# An antibody Fv against bacterial acyl carrier protein

Target, a bacterial acyl carrier protein: MVFEKVVKIIAEQLGVEDIASIKKETSLINDLEADSLDAVEIIMAIEDEFDVEIPDDEAEHFKNIGDIVTFVEKNL

Starting Fv, heavy and light chains: VH: EVQLVESGGGLVQPKGSLKLSCAASGFKFKHKFMNWVRQAPGKGLEWVARINFKAKNYVTYYADSVKDRFTISRDDSQSMLYLQMNNLKTEDTAMYYCVRGLGSYWGQGTSVTVSS VL: DIQMTQSPASLSASVGETVTITCRASGNIRSRLAWFQQKQGKSPQLLVYNAKHLLDGVPSRFSGSGSGTQYSLKINSLQPEDFGSYYCQHLPLGPSTFGGGTKLEIK

A model of the two together, with the target as the first chain:
């Protein structure tokens, strides 16, 4: 499932121990304390995992993990 | 504070070998992909190699100019990045930089001179 | 592999001027491009990531732009500390490439 794979990528790259705490409404920056470069690296890892392109114009408008998952699902 | 400290440079003869090290501190090294970038005297920057982290299976990438001669590796328990350089050529003469991720931090470099 | 053509190779300008440096990619790099500044004798420093985003602490007189294959770094109102070399870099997850560099010299 896309959500589960996205959460695993985020947790591994940010070192989040409580994976279950990560929800669709969770924000990378506000809730998980990612900086802007962390967010770019995560987007790149997600692109690689799913073989999709996530334009910067789209990514900069993502508010939470749910937005990332929705975008990936629509572009598989 | 983030620090990247390269070592292991020196003078070596053509077809020789050298292993560079980079000691990292002040950040979560094991969660970052890492690079080597080099700069020949008076020349521009050349990306050399990248190694991903454990979650991406430590996948590596190399510039064509060094492929099959250089090996990038890491030791996450010691926060160390390495570059094994074999079959060295005079055109490998450069300052070698340890670079974190998308280039947010660079070390001061270690100098490699390949000359007879 | 993507080749990056950076121009001009050198540029002379006065303090207070505005300059533009360009990078052209041999294929679409999807804004996966960074700009670096290198002062003589120092390590490079990141200025711009993903084509247009300034790293925290970089003066707002720097701006990045572009998309597809054409990218630019603009420096408004040059200051004495801005002289040095500038490099663009294509930053995919795979093999990476730098542009040839631009040496920005005081006129």
């Amino acid at each position: 499932m896309v959500f589960e794979k996205v959460v695993k990528i985020i947790a591994e790259q940010l070192g989040v121990e409580d994976i279950a705490s990560i929800k669709k409404e969770t924000s990378l920056i506000n809730d998980l304390e990612a900086d802007s470069l962390d967010a770019v690296e995560i987007i790149m890892a997600i692109e690689d995992e799913f073989d999709v392109e996530i334009p910067d114009d789209e990514a900069e408008h993502f508010k939470n993990i749910g937005d990332i998952v929705t975008f990936v699902e629509k572009n598989l | 504070e983030v620090q990247l400290v390269e070592s292991g440079g020196g003078l070596v003869q053509p077809k020789g070998s050298l292993k560079l090290s980079c000691a990292a501190s002040g950040f979560k090294f094991k969660h970052k992909f890492m690079n080597w970038v080099r700069q020949a005297p008076g020349k521009g920057l050349e990306w050399v190699a990248r190694i991903n982290f454990k979650a991406k299976n430590y996948v590596t990438y190399y510039a064509d100019s060094v492929k099959d001669r250089f090996t990038i590796s890491r030791d996450d328990s010691q926060s160390m990045l390495y570059l094994q350089m074999n079959n060295l050529k005079t055109e490998d003469t450069a300052m070698y930089y340890c670079v974190r991720g998308l280039g947010s931090y660079w070390g001061q470099g270690t100098s490699v001179t390949v000359s007879s | 592999d993507i080749q990056m053509t950076q121009s001009p190779a050198s540029l002379s300008a006065s303090v207070g001027e505005t300059v533009t440096i360009t990078c052209r990619a041999s294929g679409n790099i999807r804004s996966r491009l960074a700009w670096f500044q290198q002062k003589q004798g120092k390590s490079p420093q990141l200025l711009v990531y993903n084509a247009k985003h300034l790293l925290d602490g970089v003066p707002s007189r720097f701006s990045g732009s572009g998309s597809g294959t054409q990218y630019s770094l603009k420096i408004n109102s040059l200051q004495p500390e801005d002289f040095g070399s500038y490099y663009c870099q294509h930053l995919p997850l795979g093999p990476s490439t730098f542009g040839g560099g631009t040496k920005l010299e005081i006129k």

## The site

The site was an acidic, mostly helical surface on which the target's Leu37, Val40 and Met44 formed a hydrophobic patch beside Glu41. In the starting design, heavy Leu102 lay across all of these, with light Tyr49 and Leu93 on either side. Basic antibody residues paired with surrounding target carboxylates, including Asp38, Glu47 and Asp48, while CDR-H1 and CDR-H2 reached the target's Glu12 to Gly15.

All structures and effects described here were predicted by computation, and none was tested by experiment. Residues are numbered sequentially along each chain. Each step made a swap in the parent, meaning the best design up to that point.

## Facing the target's Glu41 and Met44

Step 1. In silico, light L91N should leave affinity for the target about the same. Leu91, in CDR-L3, only grazed the target's Met44, and Asn did likewise. A few contacts elsewhere lapsed, including the salt bridge from heavy Lys56 to the target's Asp48. The position seemed too marginal for polarity to matter, and the parent was kept.

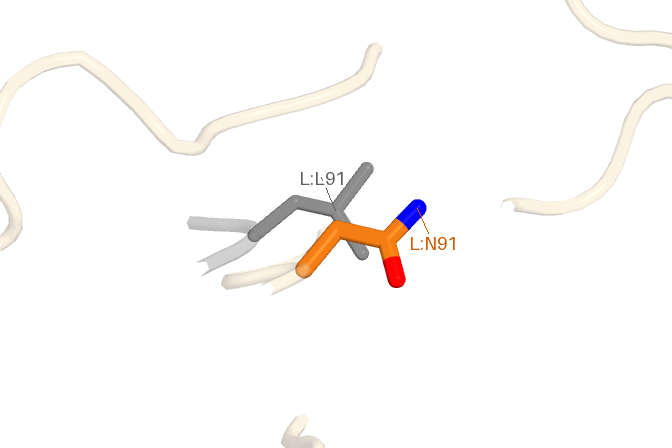
Light L91N, with no target residue near enough to draw, in the close-up colours of gray for the old side chain, orange for the new and blue for the target. The close-ups each come from a single predicted structure, whose polar contacts are dashed; the text counts only contacts that most of the models share.

Step 2. Predicted binding of the target deteriorated sharply after heavy G101D. Gly101, in CDR-H3, had scarcely reached the target's Glu41, whereas Asp pressed a second negative charge against it. Repulsion between the carboxylates was the likely cause, and the swap was dropped.

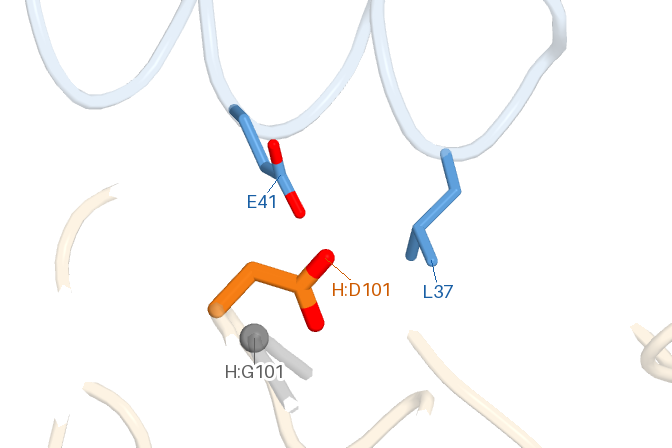
Heavy G101D with the target's Leu37 and Glu41.

Step 3. The heavy L102Y variant showed much poorer binding in the model and was set aside. Leu102, in CDR-H3, had touched the target's Leu37, Val40, Glu41 and Met44. Tyr kept Glu41 and Met44 but lost Leu37 and Val40, and the salt bridges of heavy Lys56 to Asp48 and light Lys52 to Asp57 also disappeared. The long, flat ring apparently could not follow the hydrophobic surface as Leu did.

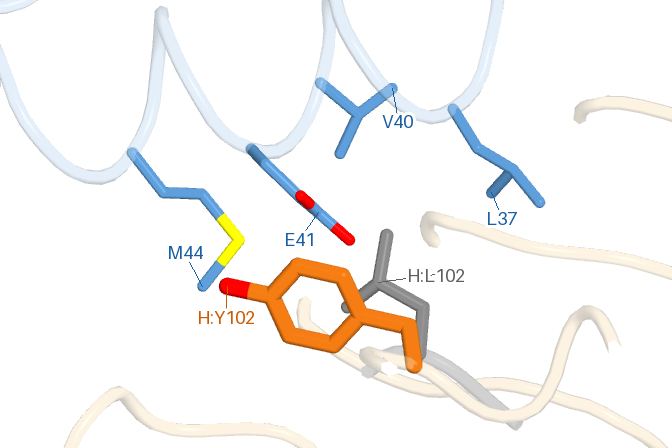
Heavy L102Y with the target's Leu37, Val40, Glu41 and Met44.

## The CDR-H1 and CDR-H3 loops

Step 4. Heavy H31Y was a predicted loss for binding. His31, in CDR-H1, had formed a hydrogen bond to the backbone of the target's Glu12 while resting against Gln13 and Gly15. Tyr touched all of these residues but made no such bond, suggesting that extra surface contact did not replace a well-placed polar group. His31 stayed.

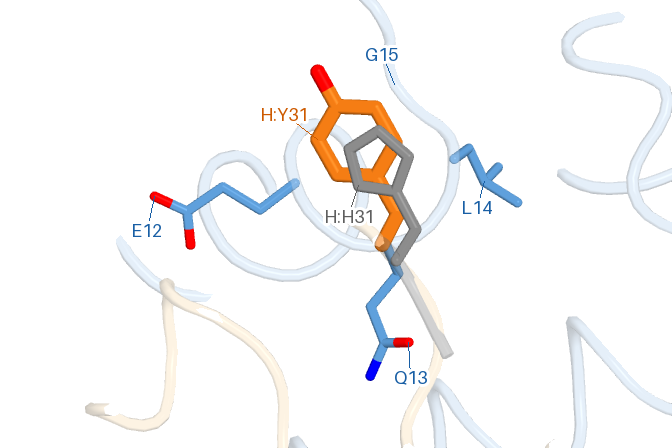
Heavy H31Y with the target's Glu12, Gln13, Leu14 and Gly15.

Step 5. In silico, heavy S104K should raise affinity for the target. Ser104, in CDR-H3, had made only glancing contact with the target's Leu37, whereas the longer Lys lay against it. Lys also brought positive charge near the target's Asp35, with which it formed a salt bridge in later models. Either feature may have helped in this background, though neither was shown to be the cause. The variant became the parent.

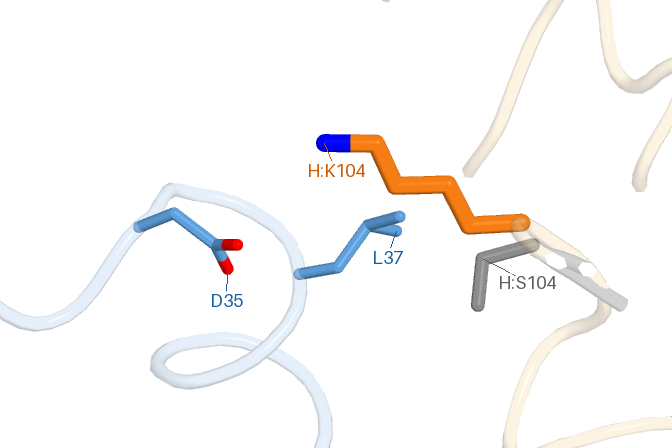
Heavy S104K with the target's Asp35 and Leu37.

Step 6. Modelled binding of the target fell steeply after heavy L102I, which was not retained. Ile kept the contacts with the target's Leu37, Glu41 and Met44, and its backbone gained a hydrogen bond to Glu41. However, it lost the target's Val40, as did light Asn50. Ile is as hydrophobic as Leu but branches closer to the backbone, so shape was probably decisive. Tyr at this position had also failed to reach Val40.

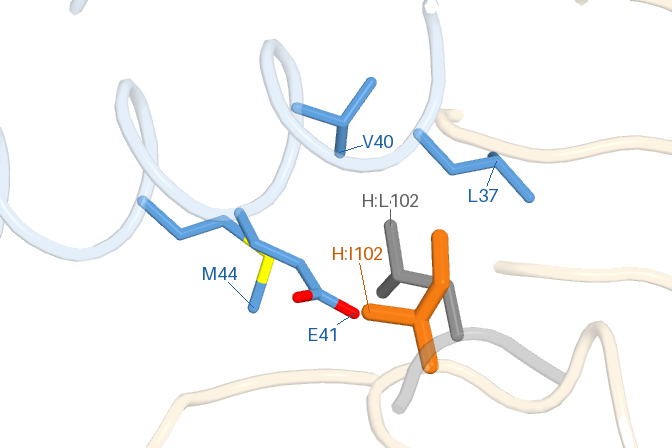
Heavy L102I with the target's Leu37, Val40, Glu41 and Met44.

Step 7. The heavy F33M variant showed better predicted binding and became the parent. Both Phe and Met at this CDR-H1 position lay against the target's Glu41. Nearby, heavy Lys28 gained a hydrogen bond to the backbone of the target's Gly15, while heavy Lys32 lost its salt bridge to Glu41 and heavy His31 left Gln13. Flexible Met may have fitted more easily than a rigid ring, but these mixed changes gave no clear explanation.

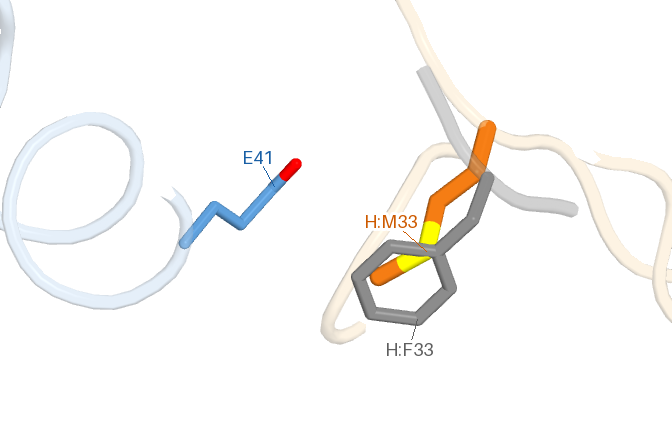
Heavy F33M with the target's Glu41.

## From the target's Glu41 to Asp48

Step 8. Light L93A was a large loss for computed binding. Leu93, in CDR-L3, had spanned the target's Met44 and Asp48, but Ala reached only Asp48. Heavy Met33 also lost Glu41, and new heavy-chain contacts with Glu12 and Gln13 did not compensate. Covering Met44 seemed to need a substantial nonpolar side chain, and Leu93 was kept.

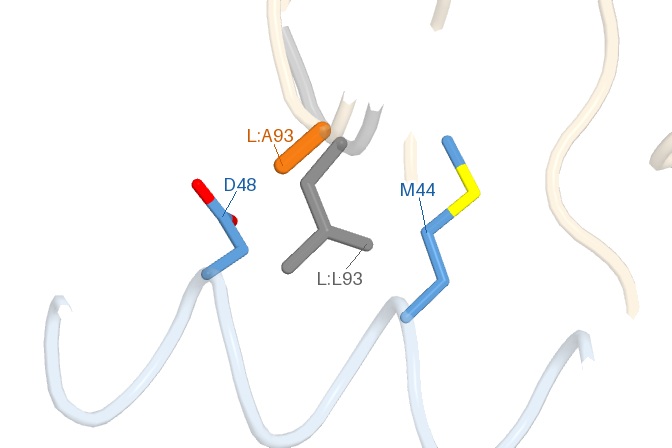
Light L93A with the target's Met44 and Asp48, the old binder laid onto the new pose.

Step 9. In silico, heavy G101S should make little difference to affinity. Ser formed a hydrogen bond to the target's Glu41, which Gly had hardly touched. Such a bond often does little more than replace one to water, which may explain the lack of benefit. The parent was unchanged.

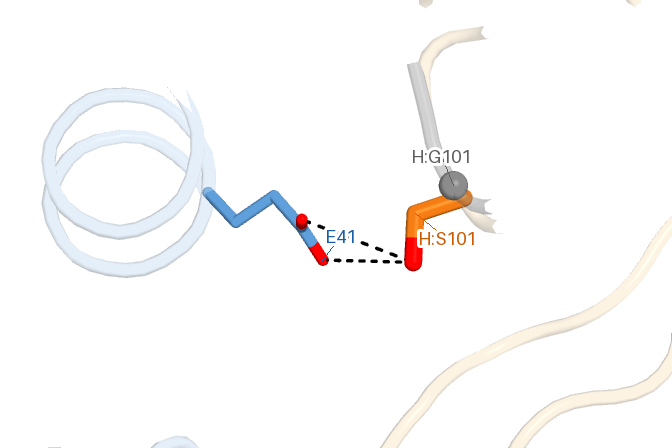
Heavy G101S with the target's Glu41.

Step 10. Predicted binding of the target deteriorated greatly after heavy K56G, and the swap was discarded. In this parent, Lys56 of CDR-H2 only brushed the target's Ala45 and Asp48, and Gly made no lasting contact. Elsewhere, heavy Met33 lost Glu41 and heavy Lys104 lost Asp35, while heavy Lys32 regained its salt bridge to Glu41. The slight direct contact did not account for so large an effect. Removing a positive charge near an acidic surface, or loosening the loop with Gly, may have contributed.

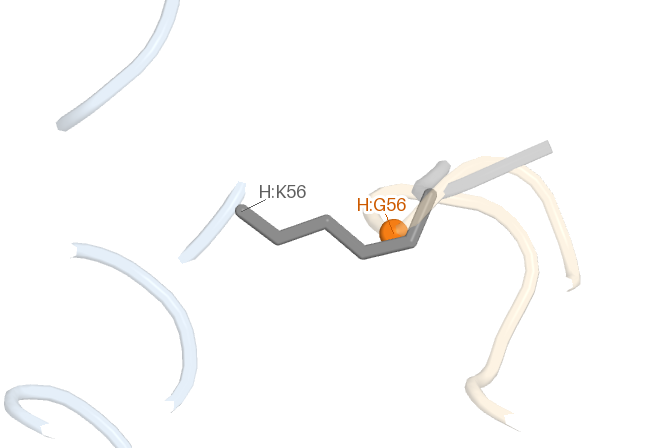
Heavy K56G, the old binder laid onto the new pose, with no target residue near enough to draw.

## The CDR-H2 and CDR-H3 loops

Step 11. The heavy F53L variant showed better binding in the model and became the parent. Phe53, in CDR-H2, had rested on the target's Gln13, whereas Leu settled against Glu12. Heavy His31 also gained contact with Glu12, and light Leu55 with the target's Leu37. The smaller aliphatic side chain may have let the Fv seat more comfortably.

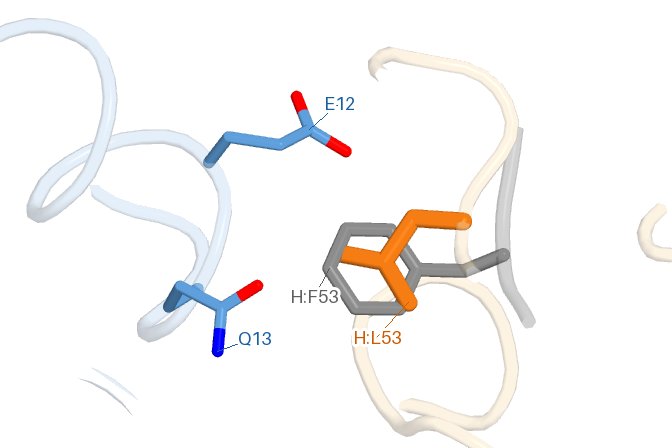
Heavy F53L with the target's Glu12 and Gln13.

Step 12. Heavy G101F was predicted to be roughly binding-neutral and was not adopted. Unlike Gly, the ring lay against the target's Glu41 and Met44. Light Arg32 also reached Met44, but heavy Leu102 lost it, and heavy Lys104 lost its salt bridge to Asp35, so gains and losses may have cancelled. With both Ser and Phe tolerated, the penalty for Asp here looked like a matter of charge rather than size.

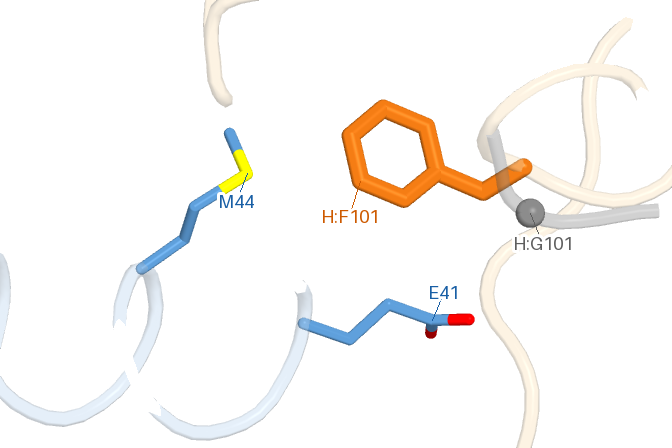
Heavy G101F with the target's Glu41 and Met44.

Step 13. In silico, heavy L53G should lower affinity for the target. Gly gave up the contact with the target's Glu12, and light Leu55 came away from Leu37. Heavy Lys54 moved against Glu12 and heavy Lys56 against Ala45 and Asp48, without making up the difference. Some bulk at position 53 appeared useful, and Leu stayed.

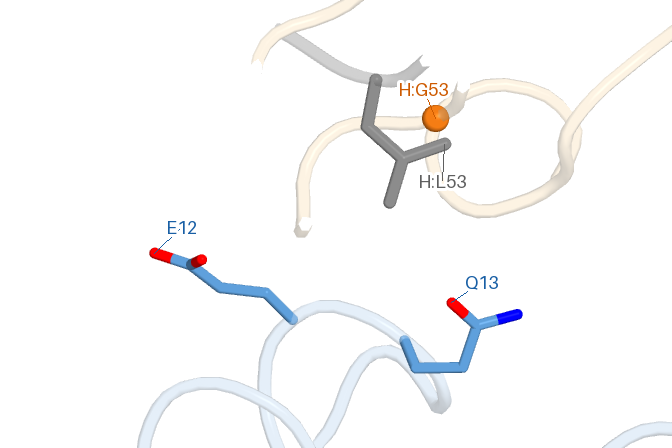
Heavy L53G with the target's Glu12 and Gln13.

Step 14. Computed binding of the target remained comparable after heavy L53I, so the parent stood. Ile only skimmed the target's Glu12 and Gln13, and light Leu55 again lost Leu37. A medium-sized aliphatic side chain thus seemed to matter more than close contact with Glu12. The exchange of Leu for Ile, so costly at heavy 102, was tolerated here.

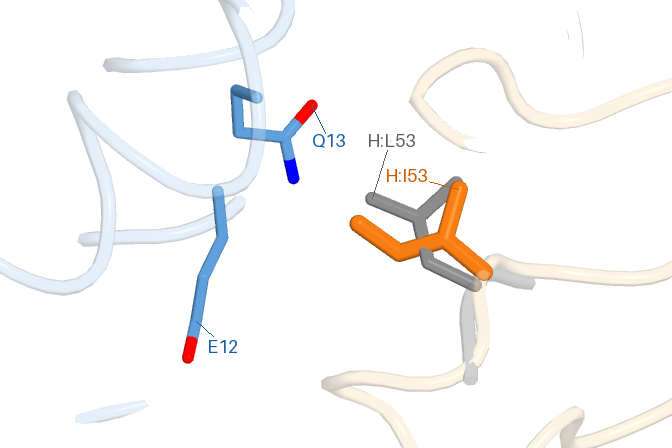
Heavy L53I with the target's Glu12 and Gln13.

Step 15. The heavy K104G variant showed essentially unchanged predicted binding. Gly lost the salt bridge to the target's Asp35 and kept only a faint contact with Leu37. Those interactions were therefore dispensable in this parent, and the contacts did not explain why Lys had improved on Ser while merely matching Gly. Lys104 was retained with the parent.

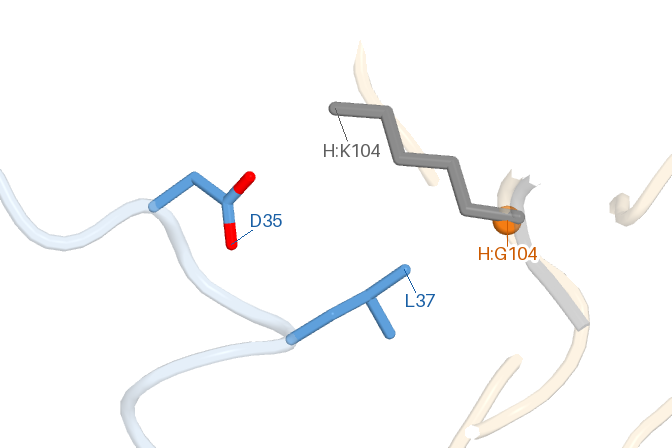
Heavy K104G with the target's Asp35 and Leu37.

## The resulting interface

The best design carried heavy F33M/F53L/S104K with an unaltered light chain. It was predicted to bind far better than the starting Fv, and its interface was modelled with confidence.

Final Fv: VH: EVQLVESGGGLVQPKGSLKLSCAASGFKFKHKMMNWVRQAPGKGLEWVARINLKAKNYVTYYADSVKDRFTISRDDSQSMLYLQMNNLKTEDTAMYYCVRGLGKYWGQGTSVTVSS VL: DIQMTQSPASLSASVGETVTITCRASGNIRSRLAWFQQKQGKSPQLLVYNAKHLLDGVPSRFSGSGSGTQYSLKINSLQPEDFGSYYCQHLPLGPSTFGGGTKLEIK

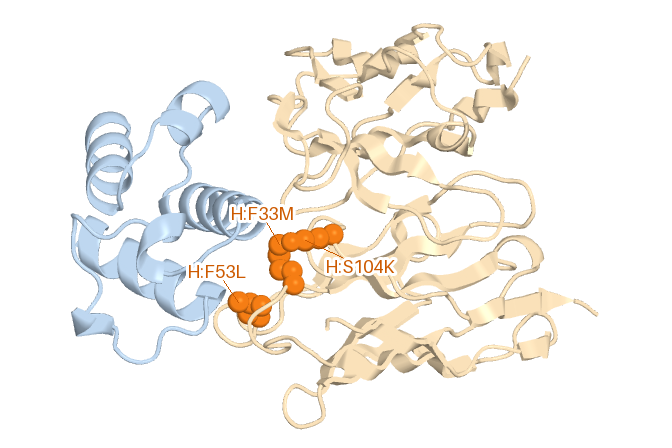
The whole final complex, with the target pale blue, the binder pale orange and side chains that differ from the start as orange spheres.

## What the target wants from a binder

The predictions favored close-fitting aliphatic cover for the target's Leu37, Val40 and Met44. Heavy 102 was best as Leu, with neither Tyr nor Ile an adequate substitute, and light 93 did far better as Leu than as Ala. Light Leu46, Tyr49 and Leu55 completed the cover of Leu37 but were not varied.

Around this patch, the models favored His at heavy 31 for its backbone hydrogen bond, Met over Phe at heavy 33, and Leu or Ile at heavy 53. Positive charge suited the acidic rim. Heavy Lys56, paired with the target's Asp48 and Glu49 in the final model, could not be reduced to Gly, whereas heavy 104 accepted Lys or Gly. Heavy Lys32 and light Arg30, Arg32 and Lys52 made further salt bridges whose value was not probed directly.

Light 91 tolerated Asn, and heavy 101 tolerated small or large uncharged residues. The predictions argued against placing a carboxylate beside the target's Glu41, reshaping heavy Leu102, replacing heavy His31 with Tyr, or cutting back the side chains at light 93, heavy 53 and heavy 56.